# Design review of a nanobody against CyaY

The target is the iron-sulfur cluster assembly protein CyaY from Paraferrimonas.

Target sequence: MTDSEFHQVADDFMNRVEHAIDSNELDIDVDRSGNVMTLEFDDGGQLVLNKQEPLHELWLASKLGASHYQYRGDNKDWFDERNQITLDVVLIDMVDKLSGEALDLS

Starting nanobody, numbered sequentially rather than by an antibody scheme: QVKLEESGGGLVQAGGSLRLSCAASGRTFDIAEMGWFRQTPGKERELVAAIQWNDGSTHYADSVKGRFTISRDNAKSTVYLQMNSLKPEDTAVYYCAANLWPRGGSYWGPGTQVTVSS

Structure prediction before any mutation:
Amino acid sequence: MTDSEFHQVADDFMNRVEHAIDSNELDIDVDRSGNVMTLEFDDGGQLVLNKQEPLHELWLASKLGASHYQYRGDNKDWFDERNQITLDVVLIDMVDKLSGEALDLS
Amino acid sequence: QVKLEESGGGLVQAGGSLRLSCAASGRTFDIAEMGWFRQTPGKERELVAAIQWNDGSTHYADSVKGRFTISRDNAKSTVYLQMNSLKPEDTAVYYCAANLWPRGGSYWGPGTQVTVSS
């Protein structure tokens, strides 16, 4: 994977998350600056998603810890090998826990 | 605003040991995770070891399991990497990384060279 390919698939994912929040009128503030996307919830909770070019990974940080995701071209998803889970599933779960809202990434 | 400083790198013979340290300073609010990564020229940076700050759980690359140990000092916002039974293939620049929450994002240190001679 080249750096350009990495930024393409990473930005596509961040765009998809932002579109889902916007389309469903979720009460989540989205901030994007450079390699960082921050989701801020009503109660002050935050999720931080960060592009990590040296590894071609997306990194997610929250109060509960951090996790690392690699792009799988065959699946067209972001996968955490340490925890055996996709970023889609983790984000849907965390949005539910932090806000009670349903994030639809389909 | 956040600074990571690595120390403990150097030249060592195969079979030897080194201990790396990395301290986070500046506006460090909460650490989610700290870890060690390494890179050789022409290759992608790879995970060596990481520790979650909330429960202390650790993860290691298969290539270093049983030889390297990550540990932390929460009061000093510091992570350590004890490297034993070093091999020439462990030669790399070692980088410390920190995932901070909520407003910290991800930060990298400048790296420290580890060279293992045969």
């Amino acid at each position: 994977m080249t750096d350009s390919e990495f930024h393409q698939v990473a930005d596509d994912f961040m765009n998809r998350v932002e579109h889902a929040i916007d389309s469903n009128e979720l009460d989540i503030d989205v901030d994007r600056s450079g390699n960082v996307m921050t989701l801020e919830f009503d109660d002050g909770g935050q999720l931080v998603l960060n592009k990590q070019e040296p590894l071609h990974e997306l990194w997610l940080a929250s109060k509960l810890g951090a996790s690392h995701y690699q792009y799988r071209g065959d699946n067209k998803d972001w996968f955490d090998e340490r925890n055996q889970i996709t970023l889609d599933v983790v984000l849907i779960d965390m949005v539910d826990k932090l806000s009670g809202e349903a994030l639809d990434l389909s | 605003q956040v600074k990571l400083e690595e120390s403990g790198g150097g030249l060592v013979q195969a079979g030897g040991s080194l201990r790396l340290s990395c301290a986070a300073s500046g506006r460090t609010f909460d650490i989610a995770e700290m870890g060690w990564f390494r890179q050789t020229p022409g290759k992608e940076r790879e995970l060596v070891a990481a520790i979650q700050w909330n429960d202390g759980s650790t993860h290691y690359a298969d290539s270093v399991k049983g030889r390297f140990t990550i540990s932390r000092d929460n009061a000093k916002s510091t992570v350590y990497l004890q490297m034993n039974s070093l091999k020439p293939e462990d030669t790399a620049v070692y980088y410390c990384a920190a995932n901070l929450w909520p407003r910290g994002g991800s930060y990298w240190g400048p790296g420290t060279q580890v060279t293992v001679s045969s």

Every structure and change in binding described here is a computed prediction, and none has been confirmed by measurement.

Round 1. On a first look at the prediction, P102N in CDR3 seems to help binding. The binder's Pro102 rests against Gln46 on a target strand, whereas Asn102 hydrogen-bonds to it, which suggests that a polar partner suits this glutamine. The binder's Trp101 loses its bond to the Gln46 backbone, but its Arg103 gains a salt bridge with target Glu40 and a bond from its own backbone to Gln46. Framework Arg45 also meets target Leu55. P102N is carried forward.

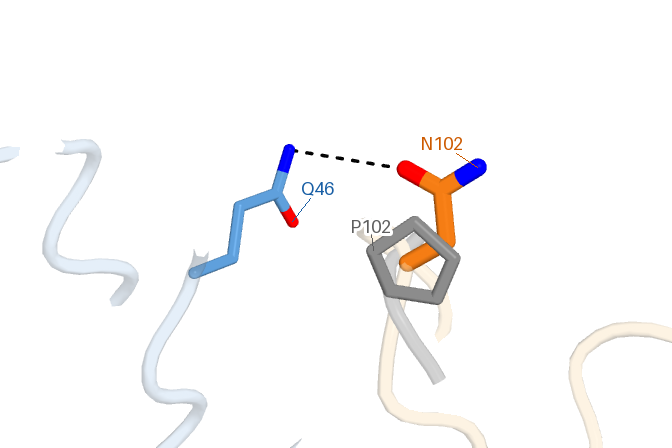
P102N beside target Gln46, with the old side chain in gray, the new one in orange and the target in blue. Here and below, any dashes link polar atoms that lie close in one sampled model; the text counts only contacts that most of the models share.

Round 2. On this prediction, R103F would leave binding about the same. The phenylalanine gives up the salt bridge with target Glu40 and lies against Asp31, Thr38, Glu40 and Gln46, keeping its backbone bond to Gln46. Either the packing compensates or the salt bridge contributes little. The binder keeps Arg103.

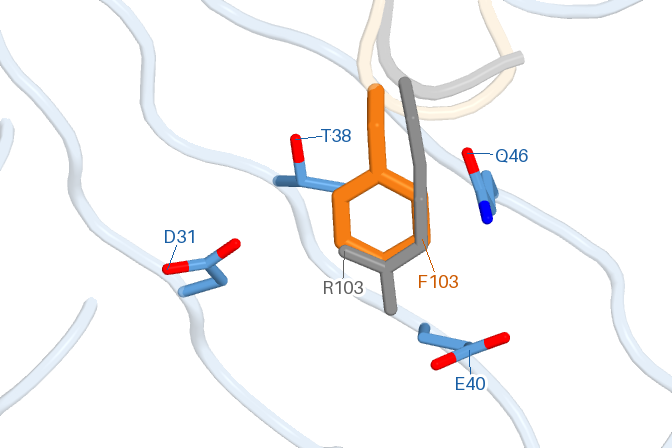
R103F with target Asp31, Thr38, Glu40 and Gln46.

Round 3. Carrying G105R, the binder forms a predicted interaction with the target that roughly matches that of the best design so far. Gly105 in CDR3 only grazes target Val36, Val48 and Asn50, and the arginine merely brushes Val36 and Asn50. The long side chain apparently fits without finding a useful partner, and it is not adopted.

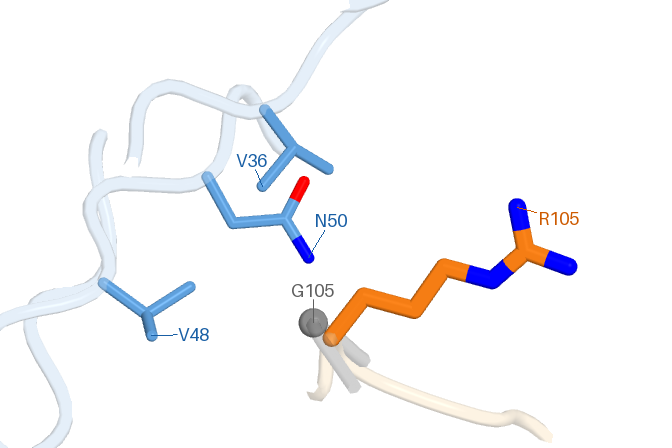
G105R with target Val36, Val48 and Asn50.

Round 4. A32L in CDR1 seems to hurt predicted binding severely. The binder's Ala32 sits against target Gly65, but with leucine the complex cannot be modelled reliably. Glycine allows a close approach to the strand backbone, so there may be little room for more than a methyl group. Ala32 stays.

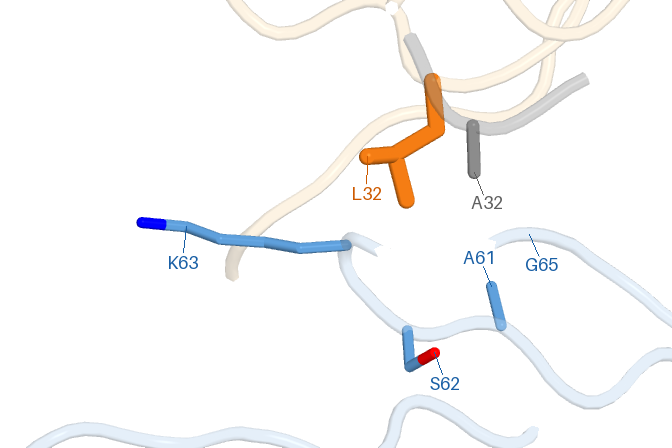
A32L with target Ala61, Ser62, Lys63 and Gly65.

Round 5. As computed, G105L would make binding much weaker. Leucine makes firmer contact with target Val36 than glycine does, while the binder's Ala97 comes away from target Trp59. These contacts do not explain so large a drop. Since arginine is tolerated here, the difficulty may be leucine's branched, nonpolar shape more than its size. Gly105 stays.

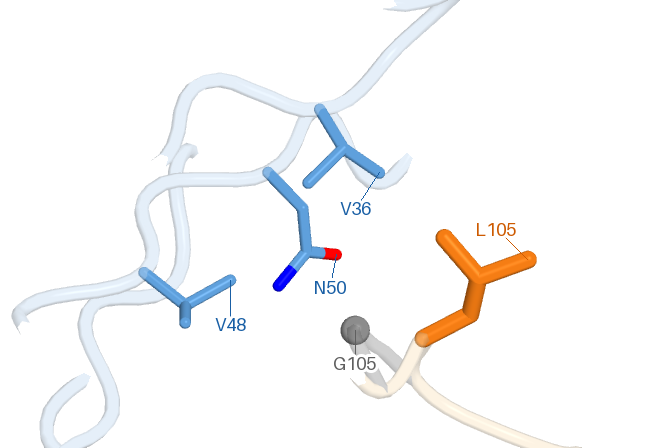
G105L with target Val36, Val48 and Asn50.

Round 6. With E33S in CDR1, the modelled interaction is far weaker than that of the best design so far. The binder's Glu33 touches target Ala66, hydrogen-bonds to His68 and forms a salt bridge with Arg82. The serine variant has no dependable placement on the target. Serine is short and neutral, so it probably cannot replace those interactions, and the mutation is dropped.

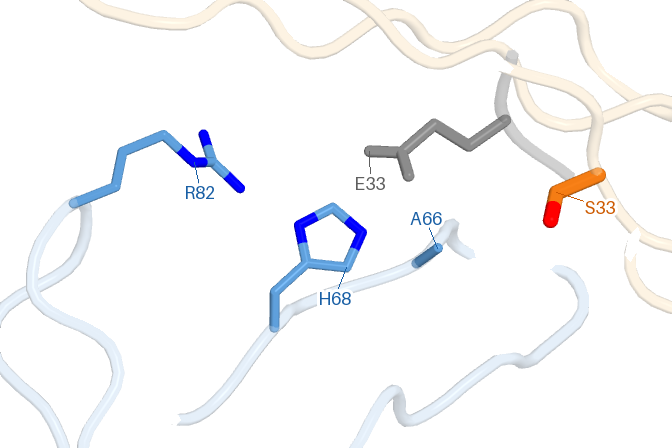
E33S with target Ala66, His68 and Arg82.

Round 7. N99D in CDR3 appears to hurt binding in the model. Aspartate lies against target Trp59 and Ala66 just as asparagine does, though the binder's Arg45 loses touch with target Leu55. The two side chains are nearly the same shape, so the likely cost is removing water from a charge beside nonpolar residues. The mutation is not kept.

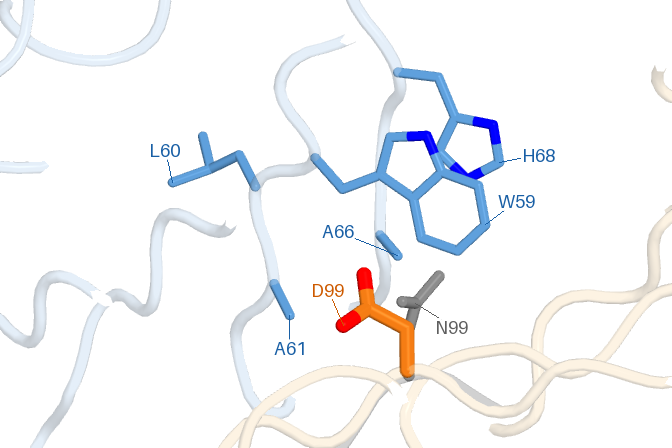
N99D with target Trp59, Leu60, Ala61, Ala66 and His68.

Round 8. According to the prediction, S106F would weaken binding greatly. Ser106 in CDR3 hydrogen-bonds to target Asn50 and Gln52 and rests on Trp59. Phenylalanine only presses against Asn50 and Gln52. The binder also loses the Glu44 packing against target His56, the Arg45 backbone bond to target Pro54 and the Ala97 contact with target Trp59. The ring plausibly displaces the neighboring interface as well as removing the hydroxyl. Ser106 stays.

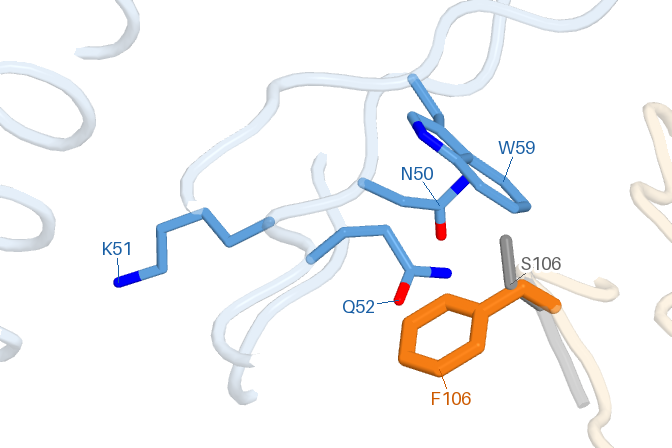
S106F with target Asn50, Lys51, Gln52 and Trp59.

Round 9. Carrying Q52W in CDR2, the binder is predicted to hold the target far more weakly than the best design so far does. The binder's own Gln52 hydrogen-bonds to the backbone of target Ala66, and with tryptophan no convincing arrangement of the complex emerges. A rigid indole probably cannot reproduce that bond in the available space. The glutamine is retained.

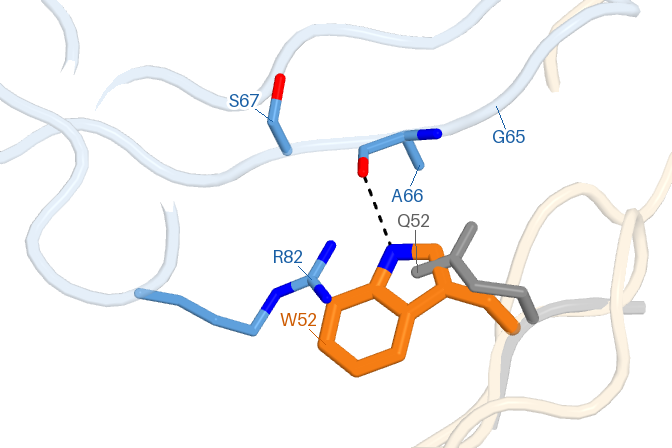
The binder's Q52W with target Gly65, Ala66, Ser67 and Arg82.

Round 10. E33Q seems to do serious harm to computed binding. Glutamate engages target Ala66, His68 and Arg82, while the glutamine variant cannot be positioned with any certainty. Glutamine preserves the length and can still form hydrogen bonds, so this result points, more clearly than serine does, to a need for negative charge opposite Arg82. The binder keeps Glu33.

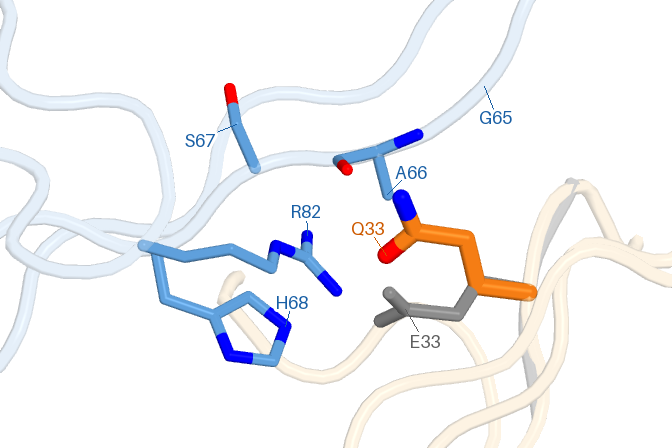
E33Q overlaid on the earlier design's pose, with target Gly65, Ala66, Ser67, His68 and Arg82.

Round 11. On this prediction, W101D would make binding much weaker. Trp101 in CDR3 covers target Ala61, Ser62 and Lys63, where a strand runs into a loop, and the aspartate variant finds no settled binding position. An acid near a lysine might look attractive, but this patch appears to need broad, largely nonpolar cover. Trp101 stays.

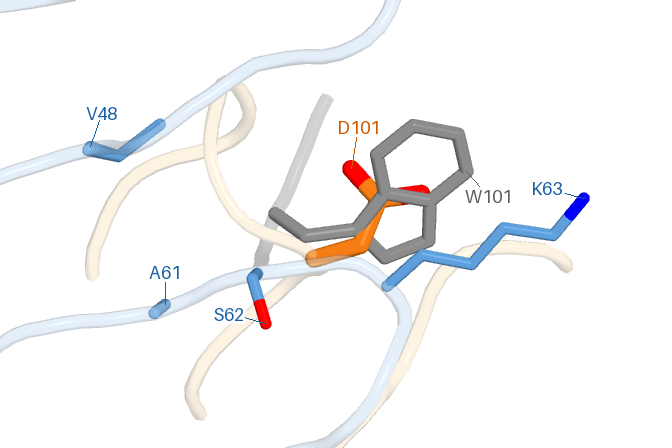
W101D overlaid on the earlier design's pose, with target Val48, Ala61, Ser62 and Lys63.

Round 12. Carrying N99I, the binder forms a stronger predicted interaction than the best design so far. Isoleucine meets the same target residues as asparagine, Trp59 and Ala66. Elsewhere, the binder's Glu33 gains packing against target His68, while its Ser106 loses the bond to target Asn50 and its Trp108 loses packing against target Gln52. With aspartate worse and isoleucine better, position 99 seems to reward hydrophobic character even when its partners are unchanged. N99I is carried forward alongside P102N.

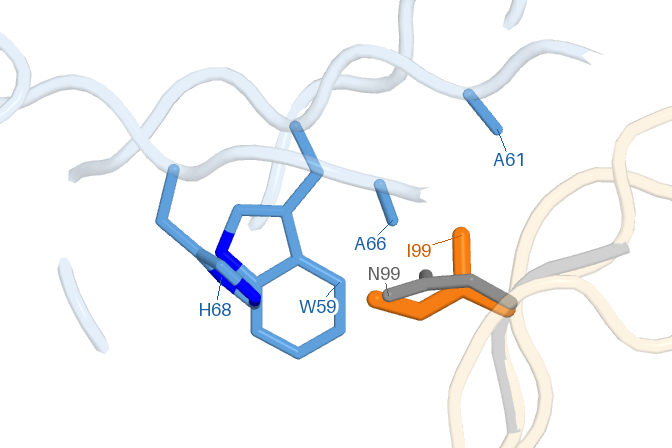
N99I with target Trp59, Ala61, Ala66 and His68.

Round 13. A32L, now made on the design containing Ile99, seems to hurt predicted binding. This time the leucine can be placed, and it touches target Gly65 as alanine does. However, the binder's Glu33 loses its packing against target Ala66 and His68, and the binder's Gln52 loses its bond to the Ala66 backbone. This supports the inference that extra bulk pushes neighboring residues off the strand. Ala32 again stays.

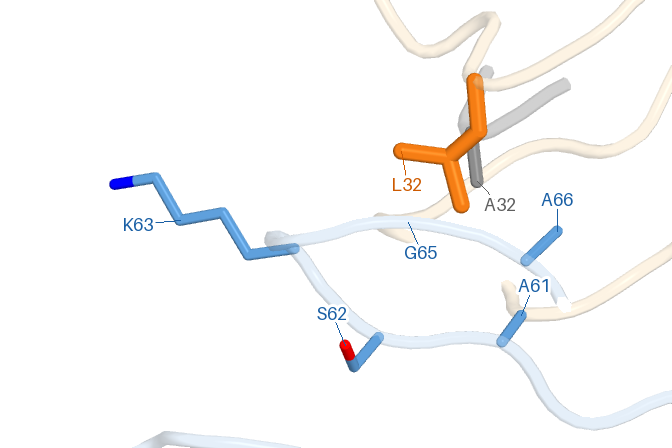
A32L with target Ala61, Ser62, Lys63, Gly65 and Ala66.

Round 14. As modelled, W101L would make binding weaker. Leucine still reaches target Ala61, Ser62 and Lys63. The binder's Asn102 gains a bond from its backbone to target Gln46, and its Glu33 loses packing against target His68. The penalty is milder than with aspartate, which suggests that nonpolar character does part of the job and the indole's broad face adds more. Trp101 is retained.

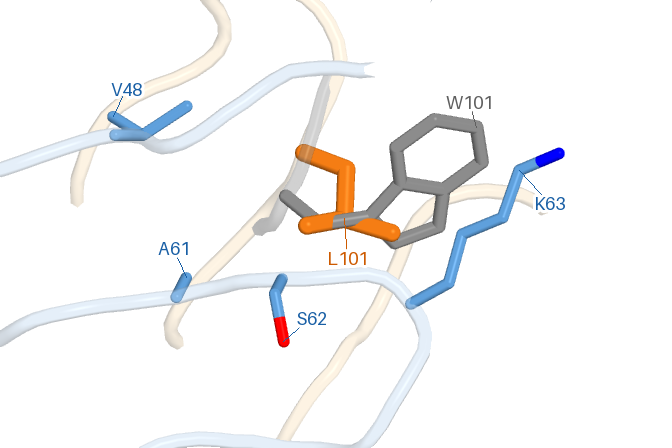
W101L with target Val48, Ala61, Ser62 and Lys63.

Round 15. With R103H, the computed interaction is about equal to that of the best design so far. The binder's Arg103 contacts target Thr38, pairs with Glu40 and bonds through its backbone to Gln46, whereas histidine only skims Gln46. Together with the phenylalanine result, this suggests that these contacts add little net strength, perhaps because water competes for them. Arg103 stays.

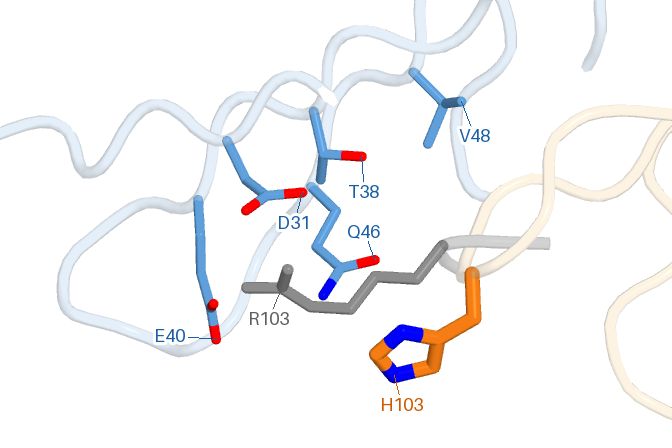
R103H with target Asp31, Thr38, Glu40, Gln46 and Val48.

Round 16. S106D looks harmful to binding in the prediction. In the current design, Ser106 bonds to target Gln52 and lies against Trp59. Aspartate keeps those contacts and adds a hydrogen bond and packing with target Asn50, while the binder's Ala97 leaves Trp59. The cost of enclosing a charge beside the aromatic ring may outweigh the added bond. The serine is kept.

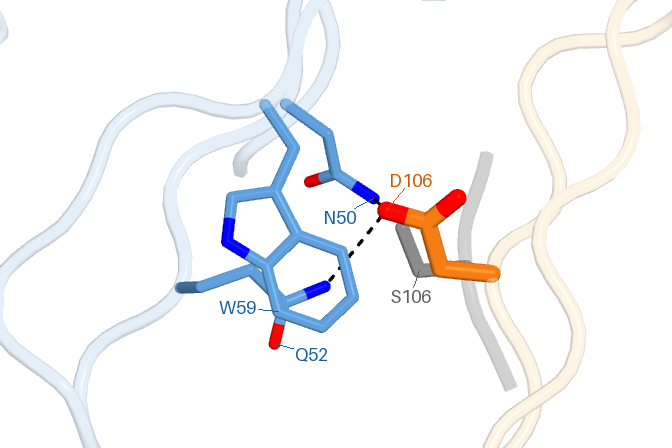
S106D with target Asn50, Gln52 and Trp59.

Round 17. On this prediction, G104P would make binding stronger. Gly104 in CDR3 has no consistent contact with the target, and proline only brushes target Val36 and Asn50. The binder's Arg103 trades its bonds with target Glu40 and Gln46 for packing and a salt bridge with Asp31. Its Ser106 regains the bond to target Asn50, and its Ala97 leaves target Trp59. With so little direct contact, proline may act by stiffening the loop in a favorable shape. G104P is carried forward.

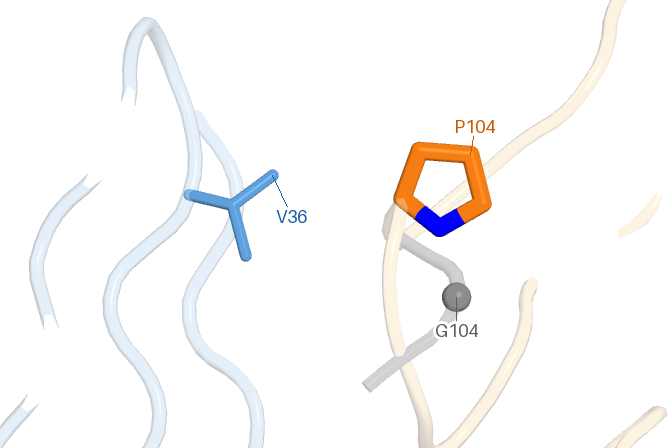
G104P with target Val36.

Round 18. Carrying S106R, the binder is expected to interact far more weakly than the best design so far. Serine bonds to target Asn50 and Gln52 and sits against Trp59, while the arginine variant yields no trustworthy model of the complex. Arginine brings both bulk and charge to a site that apparently accepts neither. Ser106 stays.

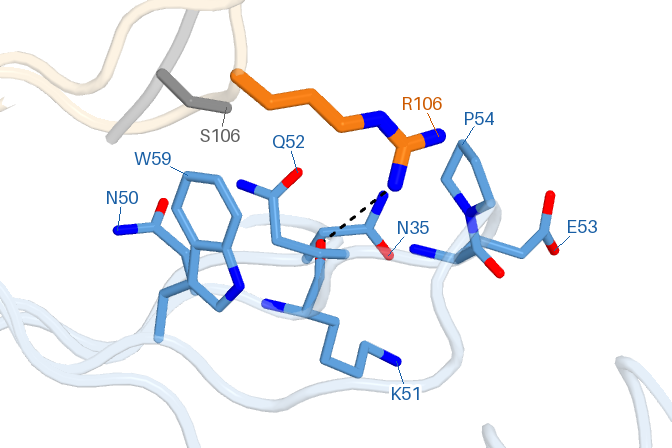
S106R with target Asn35, Asn50, Gln52, Glu53 and Trp59.

The best design overall carries P102N, N99I and G104P, all in CDR3. It is predicted to bind far better than the starting nanobody, and its interface is modelled with confidence.

Final sequence: QVKLEESGGGLVQAGGSLRLSCAASGRTFDIAEMGWFRQTPGKERELVAAIQWNDGSTHYADSVKGRFTISRDNAKSTVYLQMNSLKPEDTAVYYCAAILWNRPGSYWGPGTQVTVSS

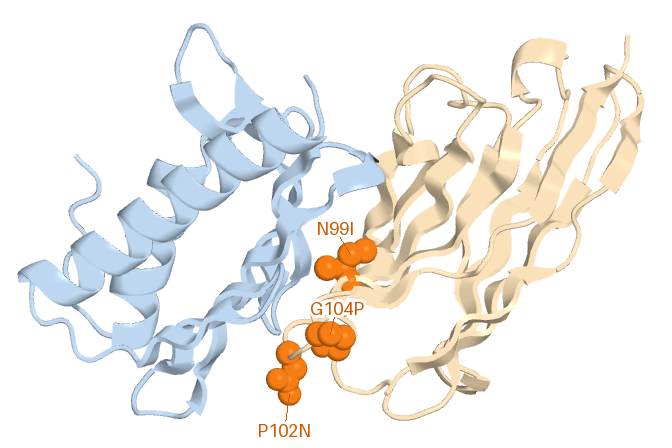
The whole final complex, with the target in pale blue, the binder in pale orange and the side chains changed by N99I, P102N and G104P as orange spheres.

Against this target, the predictions favor hydrophobic cover over its Trp59, Leu55 and Ala66. The binder's Ile99 spans Trp59, Ala66 and His68, framework Phe37 and Trp108 cover Leu55 and Trp59, and a large aromatic at binder position 101 suits target Ala61 to Lys63. The binder's Glu44 and Arg45 hold the target from Pro54 to His56, its Asn54 bonds to the backbone of target Leu64, and its His59 rests on target Arg82. Those positions, like Phe37 and Trp108, are untested, so their importance is inferred from the structure alone.

The favored polar residues are specific. They are a glutamate at binder position 33 facing target His68 and Arg82, a glutamine at binder position 52 for the backbone of target Ala66, and a small, neutral serine at 106 for target Asn50 and Gln52. Within CDR3, proline is favored at 104 and asparagine at 102, although the asparagine's bond to target Gln46 is not evident in the final complex. Position 103 is permissive, accepting arginine, phenylalanine or histidine about equally.

The predictions argue against added bulk at binder positions 32, 52 and 106, leucine at 105, a smaller side chain at 101 and loss of the charge at 33. They also disfavor an acid at 99 and either charge at 106, so the side chains facing target Trp59 are best kept uncharged and close-fitting.